Scientist: A phenylalanine on a strand, with a leucine and a valine nearby, is the most distinctive residue of this site. The target is the UPF0235 protein BHW56_01470 from Alphaproteobacteria, and the binder is a nanobody.

Target: MFYDTVAEGYVLRIRVTPNASKCGVSGTFSDSIGAVFLKISLISVPEKGKANQELIKYLAKTLHENKGSFSLLSGETDRCKKIFLQTAHSPETEEKLRQMEKMS

Starting nanobody: DVQLQESGGGLVQAGGSLRLSCAASGSTSDIIVMGWWRQAPGKEREFVARIYAGGSTRLADSVKGRFTISIDSAENTLALQMNRLKPEDTAVYYCFAITYDKYWGQGTQVTVSS

Structure prediction before any mutation:
Amino acid sequence: MFYDTVAEGYVLRIRVTPNASKCGVSGTFSDSIGAVFLKISLISVPEKGKANQELIKYLAKTLHENKGSFSLLSGETDRCKKIFLQTAHSPETEEKLRQMEKMS
Amino acid sequence: DVQLQESGGGLVQAGGSLRLSCAASGSTSDIIVMGWWRQAPGKEREFVARIYAGGSTRLADSVKGRFTISIDSAENTLALQMNRLKPEDTAVYYCFAITYDKYWGQGTQVTVSS
Repeated sequence: MFYDTVAEGYVLRIRVTPNASKCGVSGTFSDSIGAVFLKISLISVPEKGKANQELIKYLAKTLHENKGSFSLLSGETDRCKKIFLQTAHSPETEEKLRQMEKMS
Repeated sequence: DVQLQESGGGLVQAGGSLRLSCAASGSTSDIIVMGWWRQAPGKEREFVARIYAGGSTRLADSVKGRFTISIDSAENTLALQMNRLKPEDTAVYYCFAITYDKYWGQGTQVTVSS
């Protein structure tokens, strides 16, 4: 799965495609060591954190979480990113996360 | 497992400064958040500051502009620079780290005299 449950929330593995025609989930892939990433297309250009801001906005809307609940853990300038969602663990949130893998 | 050891607490006059440190050891590559909570006698525990593995920070409103949180990732040492200290900053300060589990230090006393 593209997410791990951690203390105080979830860590999301995301691979972004900037300069896309629309914003949204575009599938999943596994890297060479088996780590699963959720692929997300973004309209923003990949500069000055614009793609990162659009990504967090998209995730917050899709998961019904505050933008302030998300923090970039790695991949500030890379397409492969880790994002921490700080929220109480809930089956509803985990179901939303699982359903994102089916969007494309 | 992660082990956390605080240092740098002590007695200081109001308006003064202290720098707290928290050394992390053990499975430190899994740490995604480090930070500080504090507890004054007779009060509820209060969030102070946290830093995320990506370098972003968040501070409680009561300490913004006075406290700075930082981490030396090569040594896995968290620091809290506390400036313009007030008597209401008097508390036991606890270092914490988040991985798959949450870890706490034993705490260090900060006392600010008027």

How do they meet?

Colleague: That phenylalanine is the target's Phe84, and the nanobody's Ile32, Val33 and Tyr52 lie against it. The nanobody's CDR3 follows a target loop containing Val6, Ala7 and Glu8. Numbering is sequential along each chain, with no antibody scheme. All structures and changes in binding here come from computation, and no measurement confirms them.

Scientist: What happens with I32L, A53S and R58N together?

Colleague: Ile32 in CDR1 touches the target's Val6, Val11, Leu73 and Phe84. In CDR2, Ala53 grazes its Leu73 and Arg58 hydrogen-bonds to its Gly68 backbone. This mutant is far inferior by the score, so the starting design remains the incumbent. No reliable complex emerges, and no single mutation can be blamed.

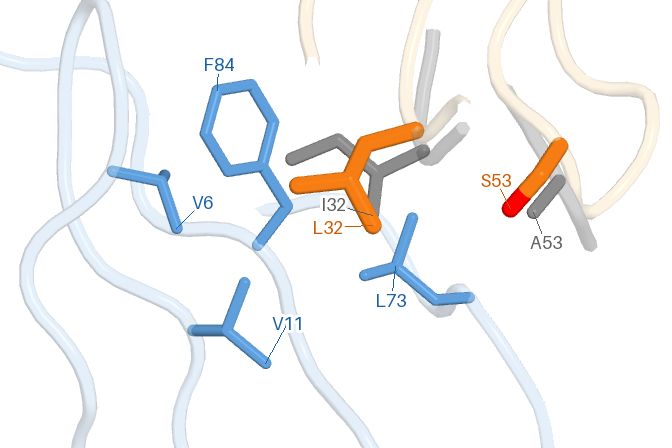
I32L and A53S near the target's Val6, Val11, Leu73 and Phe84, with old side chains gray, new ones orange and target residues blue. These views use one predicted model apiece and draw its polar contacts as dashes; some don't hold up in repeat predictions, and the text doesn't count them.

Scientist: And Y100K, in CDR3?

Colleague: Tyr100 makes a backbone hydrogen bond with the target's Ala7. The mutant is predicted to bind more tightly and becomes the incumbent. Lysine keeps that bond, so the contacts don't explain the gain. Its positive charge may suit a stretch of target carrying Asp4 and Glu8.

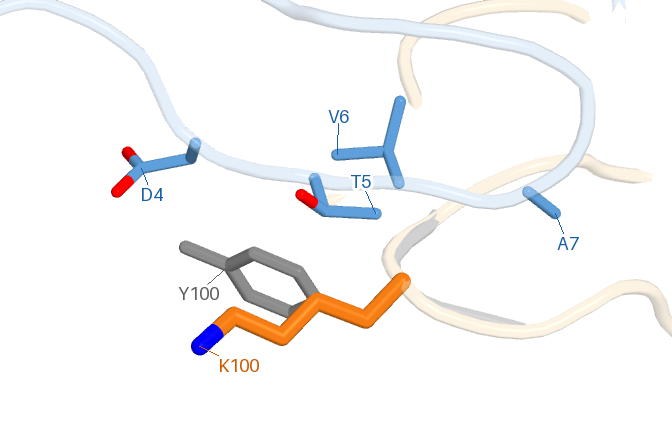
Y100K beside the target's Asp4, Thr5, Val6 and Ala7.

Scientist: What about combining I32V, V33Y and I98L?

Colleague: Ile32 sits among the target's hydrophobic residues, Val33 touches its Phe84, and Ile98 in CDR3 rests against its Ala7 and Glu8. The combination is predicted to be beneficial, and all three carry forward. Val32 gives up Val11, Tyr33 hydrogen-bonds to Glu8, and Leu98 adds contact with Phe84. The nanobody's Arg50 and Lys102 lose their salt bridges to Glu8, and its Tyr52 loses a hydrogen bond to the target's Gln86. The new contacts may outweigh those losses, but the credit belongs to the set.

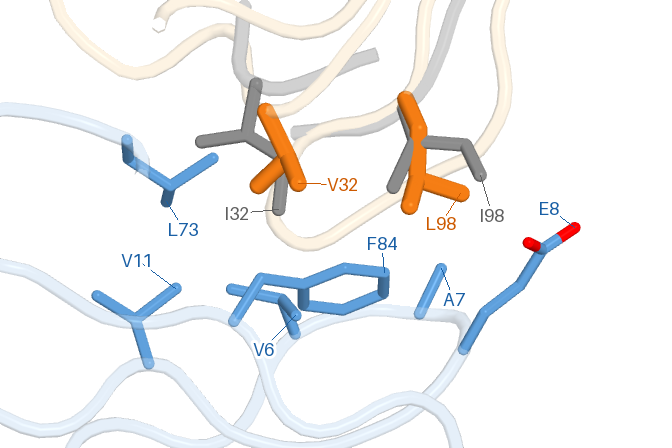
I32V and I98L with the target's Val6, Ala7, Glu8, Val11, Leu73 and Phe84.

Scientist: How does K102M fare?

Colleague: Lys102 in CDR3 now lies against the target's Ala7 and Glu8. With methionine, the nanobody is predicted to bind much more weakly, and its placement is uncertain. Methionine is similarly long but uncharged, so a positive charge near Glu8 probably matters even without a salt bridge.

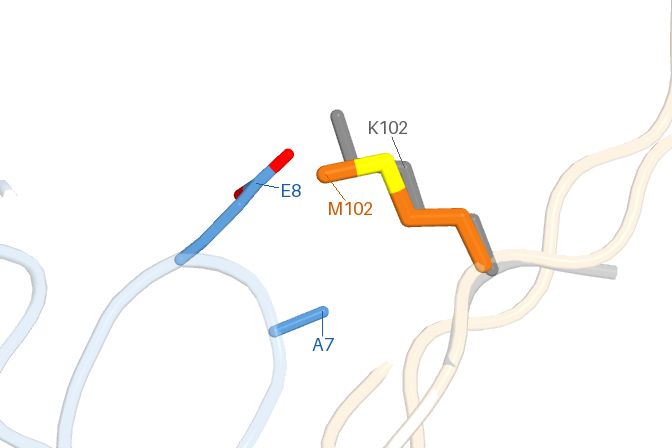
K102M next to the target's Ala7 and Glu8.

Scientist: Suppose V32K, Y52D and L98R come together.

Colleague: All three positions touch the target's Phe84. Val32 also meets its Val6 and Leu73, Tyr52 its Ser71 and Leu73, and Leu98 its Ala7 and Glu8. The set is predicted to be strongly deleterious, with no dependable binding mode. Burying charges against a hydrophobic patch is the likely cost, though their separate effects are unknown.

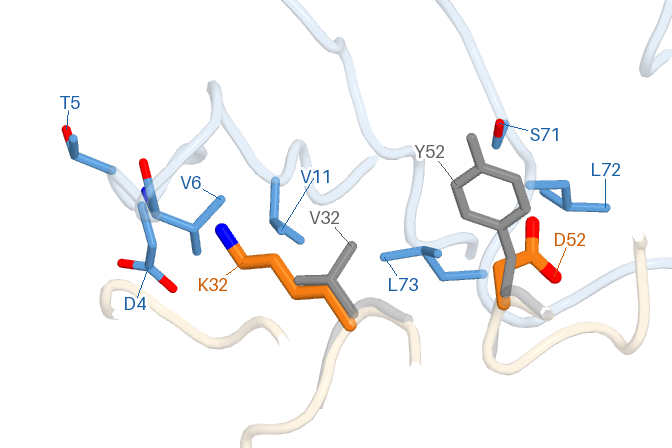
V32K and Y52D laid onto the earlier design's pose, with the target's Val6, Val11, Ser71 and Leu73.

Scientist: What does D101E do?

Colleague: Asp101 in CDR3 only brushes the target's Ala7. The mutation is predicted to be neutral, and the incumbent stays. Glutamate keeps the charge and the same faint contact, so the extra length seems to find nothing to engage.

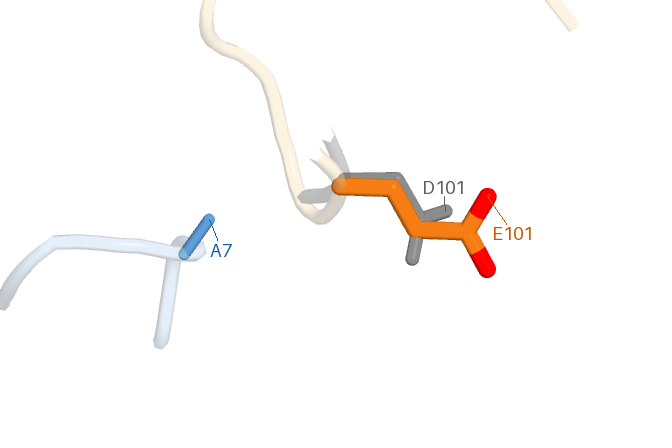
D101E near the target's Ala7.

Scientist: And L98F?

Colleague: Leu98 fits against the target's Ala7, Glu8 and Phe84. By the score, phenylalanine is far inferior, and the mutant has no trustworthy docked position. Both side chains are hydrophobic, which suggests that the larger, rigid ring is the wrong shape for the space between loop and strand.

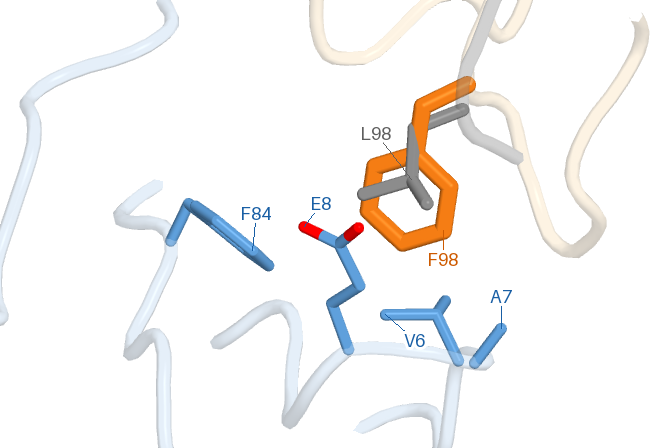
L98F among the target's Val6, Ala7, Glu8 and Phe84.

Scientist: What is the effect of Y33D?

Colleague: Tyr33 lies along the target's Glu8 and hydrogen-bonds to it. The mutant is predicted to bind far more weakly. Its arrangement on the target is unresolved, but aspartate removes the ring and the hydroxyl donor, and its negative charge would probably repel Glu8.

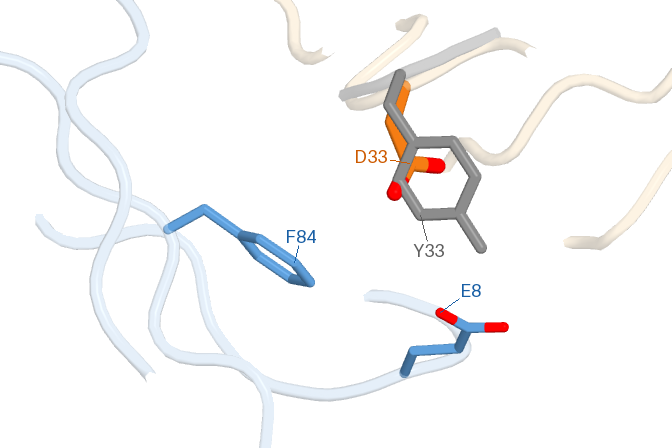
Y33D laid onto the earlier design's pose, near the target's Glu8 and Phe84.

Scientist: How about G54I with L98Y and D101Y?

Colleague: Gly54 in CDR2 forms a backbone hydrogen bond with the target's Leu73. Leu98 spans the target's loop and Phe84, while Asp101 skims its Ala7. Together the mutations are predicted to be highly deleterious, leaving no credible complex. A ring at 98 may crowd the site, and isoleucine may strain the backbone at 54, but neither effect is isolated.

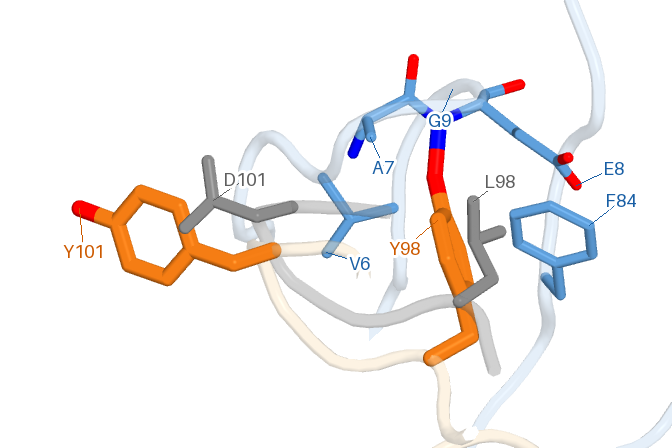
L98Y and D101Y with the target's Val6, Ala7, Glu8, Gly9 and Phe84.

Scientist: What about L98K?

Colleague: Leu98 touches both the target's acidic Glu8 and its aromatic Phe84, along with Ala7. Lysine makes the mutant far inferior by the score, with no settled orientation. Any attraction to Glu8 apparently fails to repay the loss of a branched hydrophobic side chain beside Phe84.

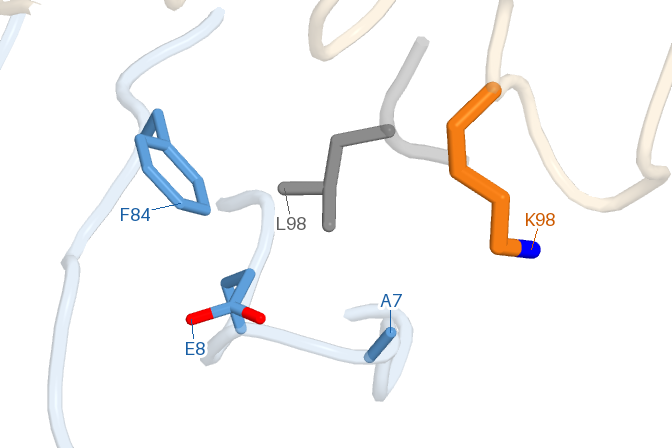
L98K beside the target's Ala7, Glu8 and Phe84.

Scientist: And L98T?

Colleague: This replaces the same leucine, against the target's Ala7, Glu8 and Phe84, with something smaller and more polar. Binding is predicted to be much weaker. Threonine just grazes Ala7 and Glu8 and misses Phe84, although the nanobody's Lys102 regains its salt bridge to Glu8. Filling this space seems to count for more than that ion pair.

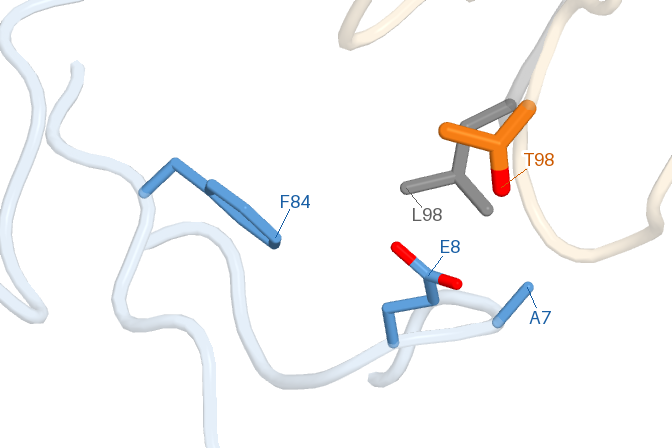
L98T with the target's Ala7, Glu8 and Phe84.

Scientist: What does Y52W bring?

Colleague: Tyr52 covers the target's Ser71, Leu73 and Phe84. The mutant is predicted to bind more weakly, so tyrosine stays. Tryptophan retains Ser71 and Leu73 and adds a hydrogen bond to Ser71, and the salt bridge from the nanobody's Lys102 to the target's Glu8 returns. The contact with Phe84 disappears, however, which may be the greater loss.

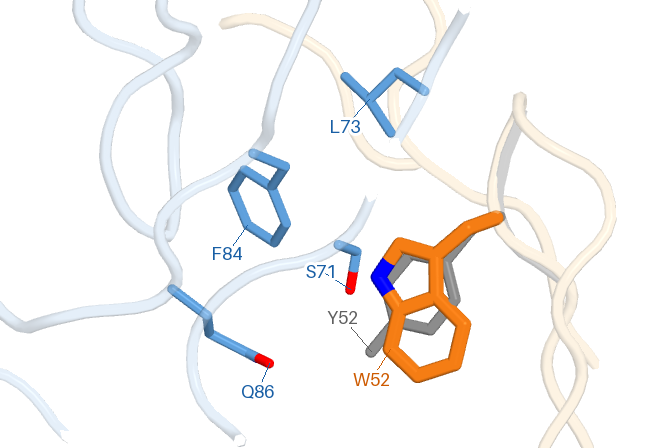
Y52W near the target's Ser71, Leu73, Phe84 and Gln86.

Scientist: How does K100Y behave in the current incumbent?

Colleague: Lys100 holds the backbone hydrogen bond with the target's Ala7. Restoring tyrosine is predicted to be deleterious. The tyrosine now leans on the target's Val6 and lacks the Ala7 bond. Since it made that bond in the starting design, lysine's charge or flexibility is the likelier explanation for both comparisons.

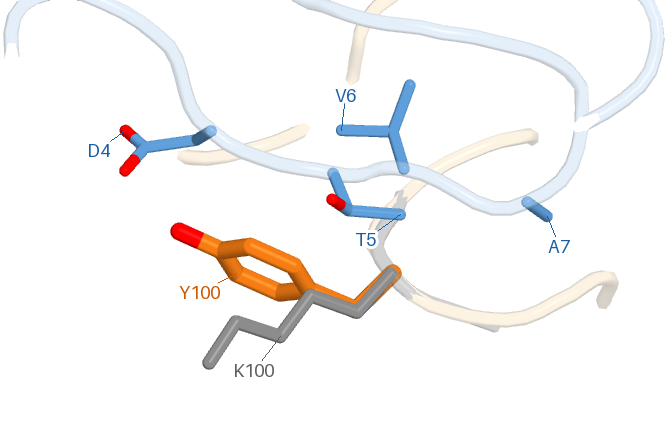
K100Y along the target's Asp4, Thr5, Val6 and Ala7.

Scientist: Consider Y33W, R50G and L98Y together.

Colleague: Tyr33 hydrogen-bonds to the target's Glu8, Arg50 in CDR2 lightly touches its Glu8 and Gln86, and Leu98 meets its Ala7, Glu8 and Phe84. This mutant is greatly inferior by the score and cannot be placed with confidence. Added bulk and a lost positive charge around Glu8 could both contribute.

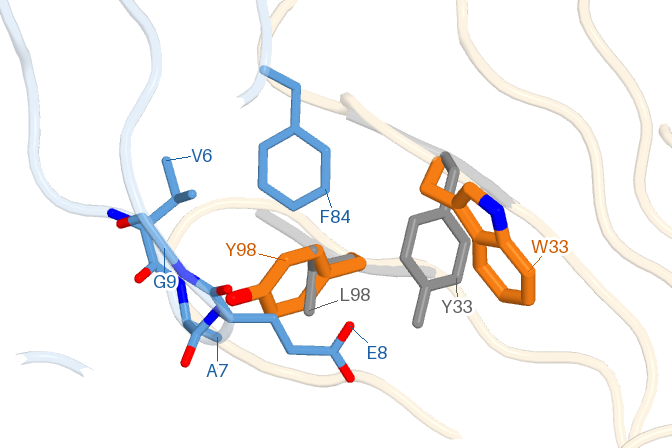
L98Y and Y33W laid onto the earlier design's pose, with the target's Val6, Ala7, Glu8 and Phe84.

Scientist: What happens with V32F?

Colleague: Val32 nestles against the target's Val6, Leu73 and Phe84. Phenylalanine is predicted to be severely deleterious, and no convincing complex forms. Isoleucine and valine both fit here, so the ring is probably too large for the hollow.

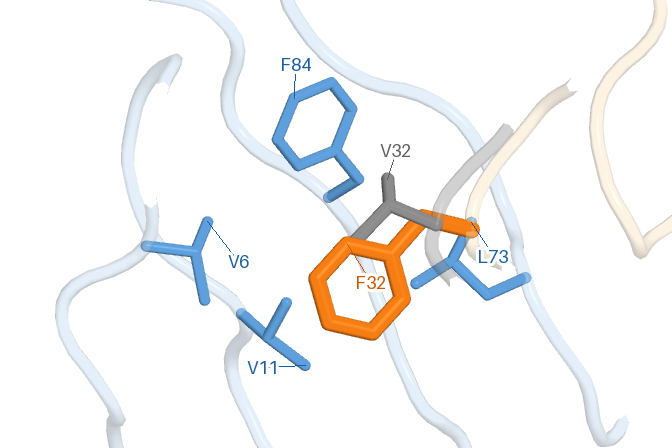
V32F among the target's Val6, Val11, Leu73 and Phe84.

Scientist: And V32L, Y33V and L98I?

Colleague: Val32 and Leu98 both touch the target's Phe84, and Tyr33 bonds to its Glu8. The mutant is predicted to bind far more weakly. Leu32 reaches the target's Val11, but both it and Ile98 miss Phe84, while Val33 touches Phe84 and forfeits the Glu8 bond. The nanobody's Arg50, Tyr52 and Arg58 recover their starting polar contacts, while its Ala53 slips off the target's Leu73 and its Lys102 off Ala7. Those polar contacts seem a poor trade for the lost packing.

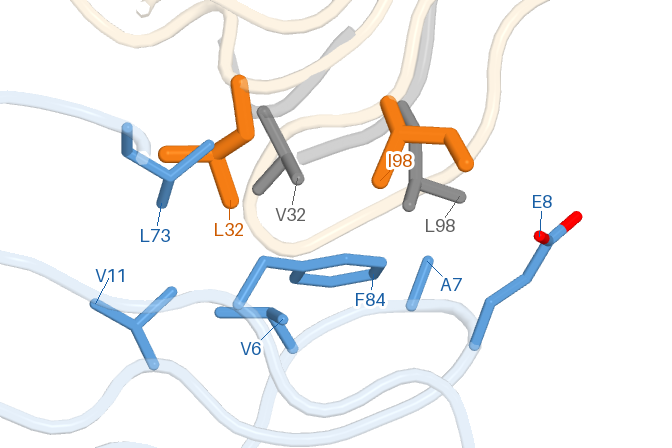
V32L and L98I with the target's Val6, Ala7, Glu8, Val11, Leu73 and Phe84.

Scientist: What about T99V?

Colleague: Thr99 in CDR3 makes a backbone hydrogen bond with the target's Ala7. Valine is superior by the score and joins the incumbent. It loses that bond and merely brushes the target's Val6, which the nanobody's Val32 no longer contacts. The nanobody's Lys100, meanwhile, gains a hydrogen bond to the target's Thr5 backbone. The benefit may be indirect, through a shift in CDR3.

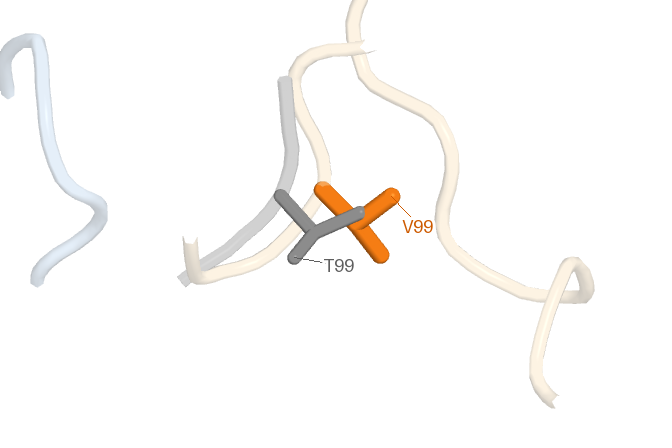
T99V, with no target residue close enough to be drawn.

Scientist: How does D101N compare?

Colleague: Asp101 still has just a glancing contact with the target's Ala7. Predicted binding is essentially unchanged, so aspartate remains. Asparagine makes the same marginal contact, which suggests that the charge here matters little.

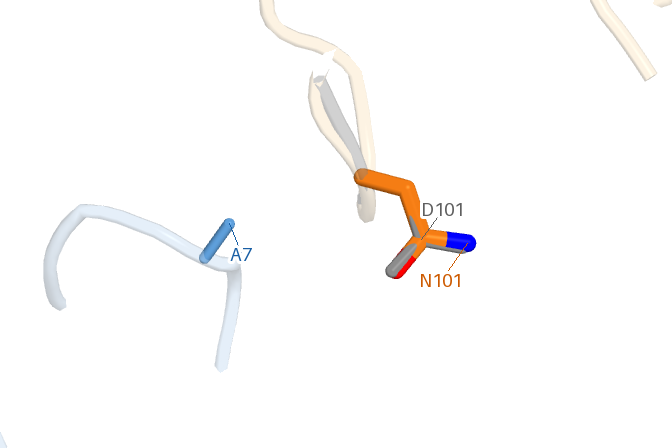
D101N near the target's Ala7.

Scientist: And V32A with R50Y and A53S?

Colleague: Val32 now touches the target's Leu73 and Phe84, Arg50 hydrogen-bonds to its Gln86, and Ala53 rests on its Leu73. The combination is predicted to be strongly deleterious, with no well-defined binding mode. Thinner hydrophobic cover over Leu73 and the loss of arginine are plausible causes, but they can't be separated.

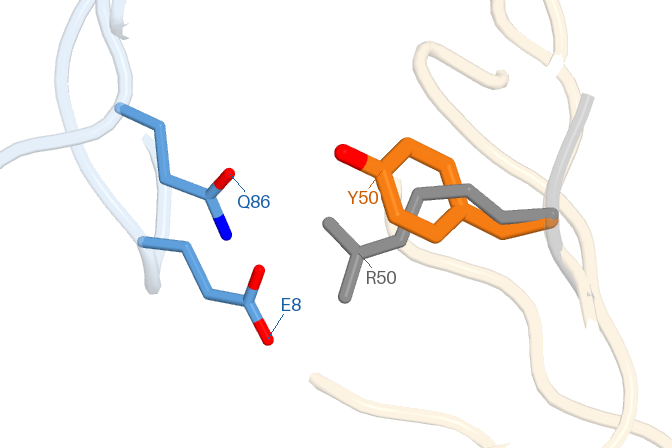
R50Y laid onto the earlier design's pose, near the target's Glu8 and Gln86.

Scientist: Which design is best overall?

Colleague: The one carrying I32V, V33Y, I98L, T99V and Y100K. It is predicted to bind much more tightly than the starting nanobody, with a confidently modelled interface.

Final nanobody: DVQLQESGGGLVQAGGSLRLSCAASGSTSDIVYMGWWRQAPGKEREFVARIYAGGSTRLADSVKGRFTISIDSAENTLALQMNRLKPEDTAVYYCFALVKDKYWGQGTQVTVSS

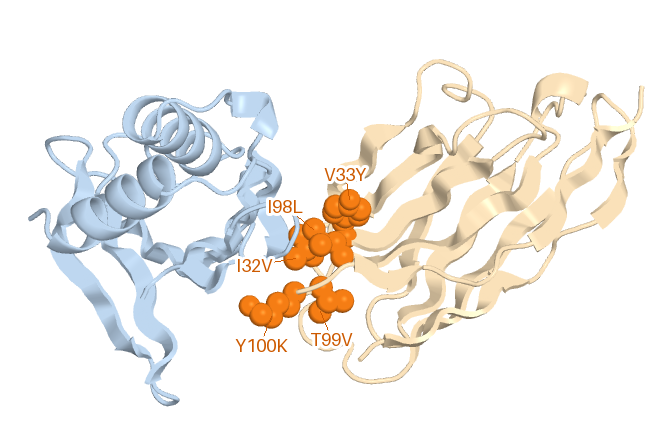
The whole final complex, with the target pale blue, the nanobody pale orange and side chains that differ from the start as orange spheres.

Scientist: So what does this target want from a binder?

Colleague: The predictions favor closely fitted hydrophobic cover over its Phe84 and Leu73. On the nanobody, that means a small branched residue like valine at 32, tyrosine at 52 and leucine at 98, with Ala53 and the Gly54 backbone against the target's Leu73.

Along the target's acidic loop, they favor Tyr33 bonding to Glu8 while touching Phe84, lysines at 100 and 102, and valine at 99. At the edges, the nanobody's Arg50 bonds to the target's Gln86 and its Asp30 forms a salt bridge with the target's Lys82, though neither is tested alone. Position 101 tolerates conservative changes.

The predictions disfavor phenylalanine at 32 or 98, lysine or threonine at 98, aspartate at 33, tryptophan at 52 and removing the charge at 102. They also argue against trading contact with Phe84 for an extra hydrogen bond or salt bridge.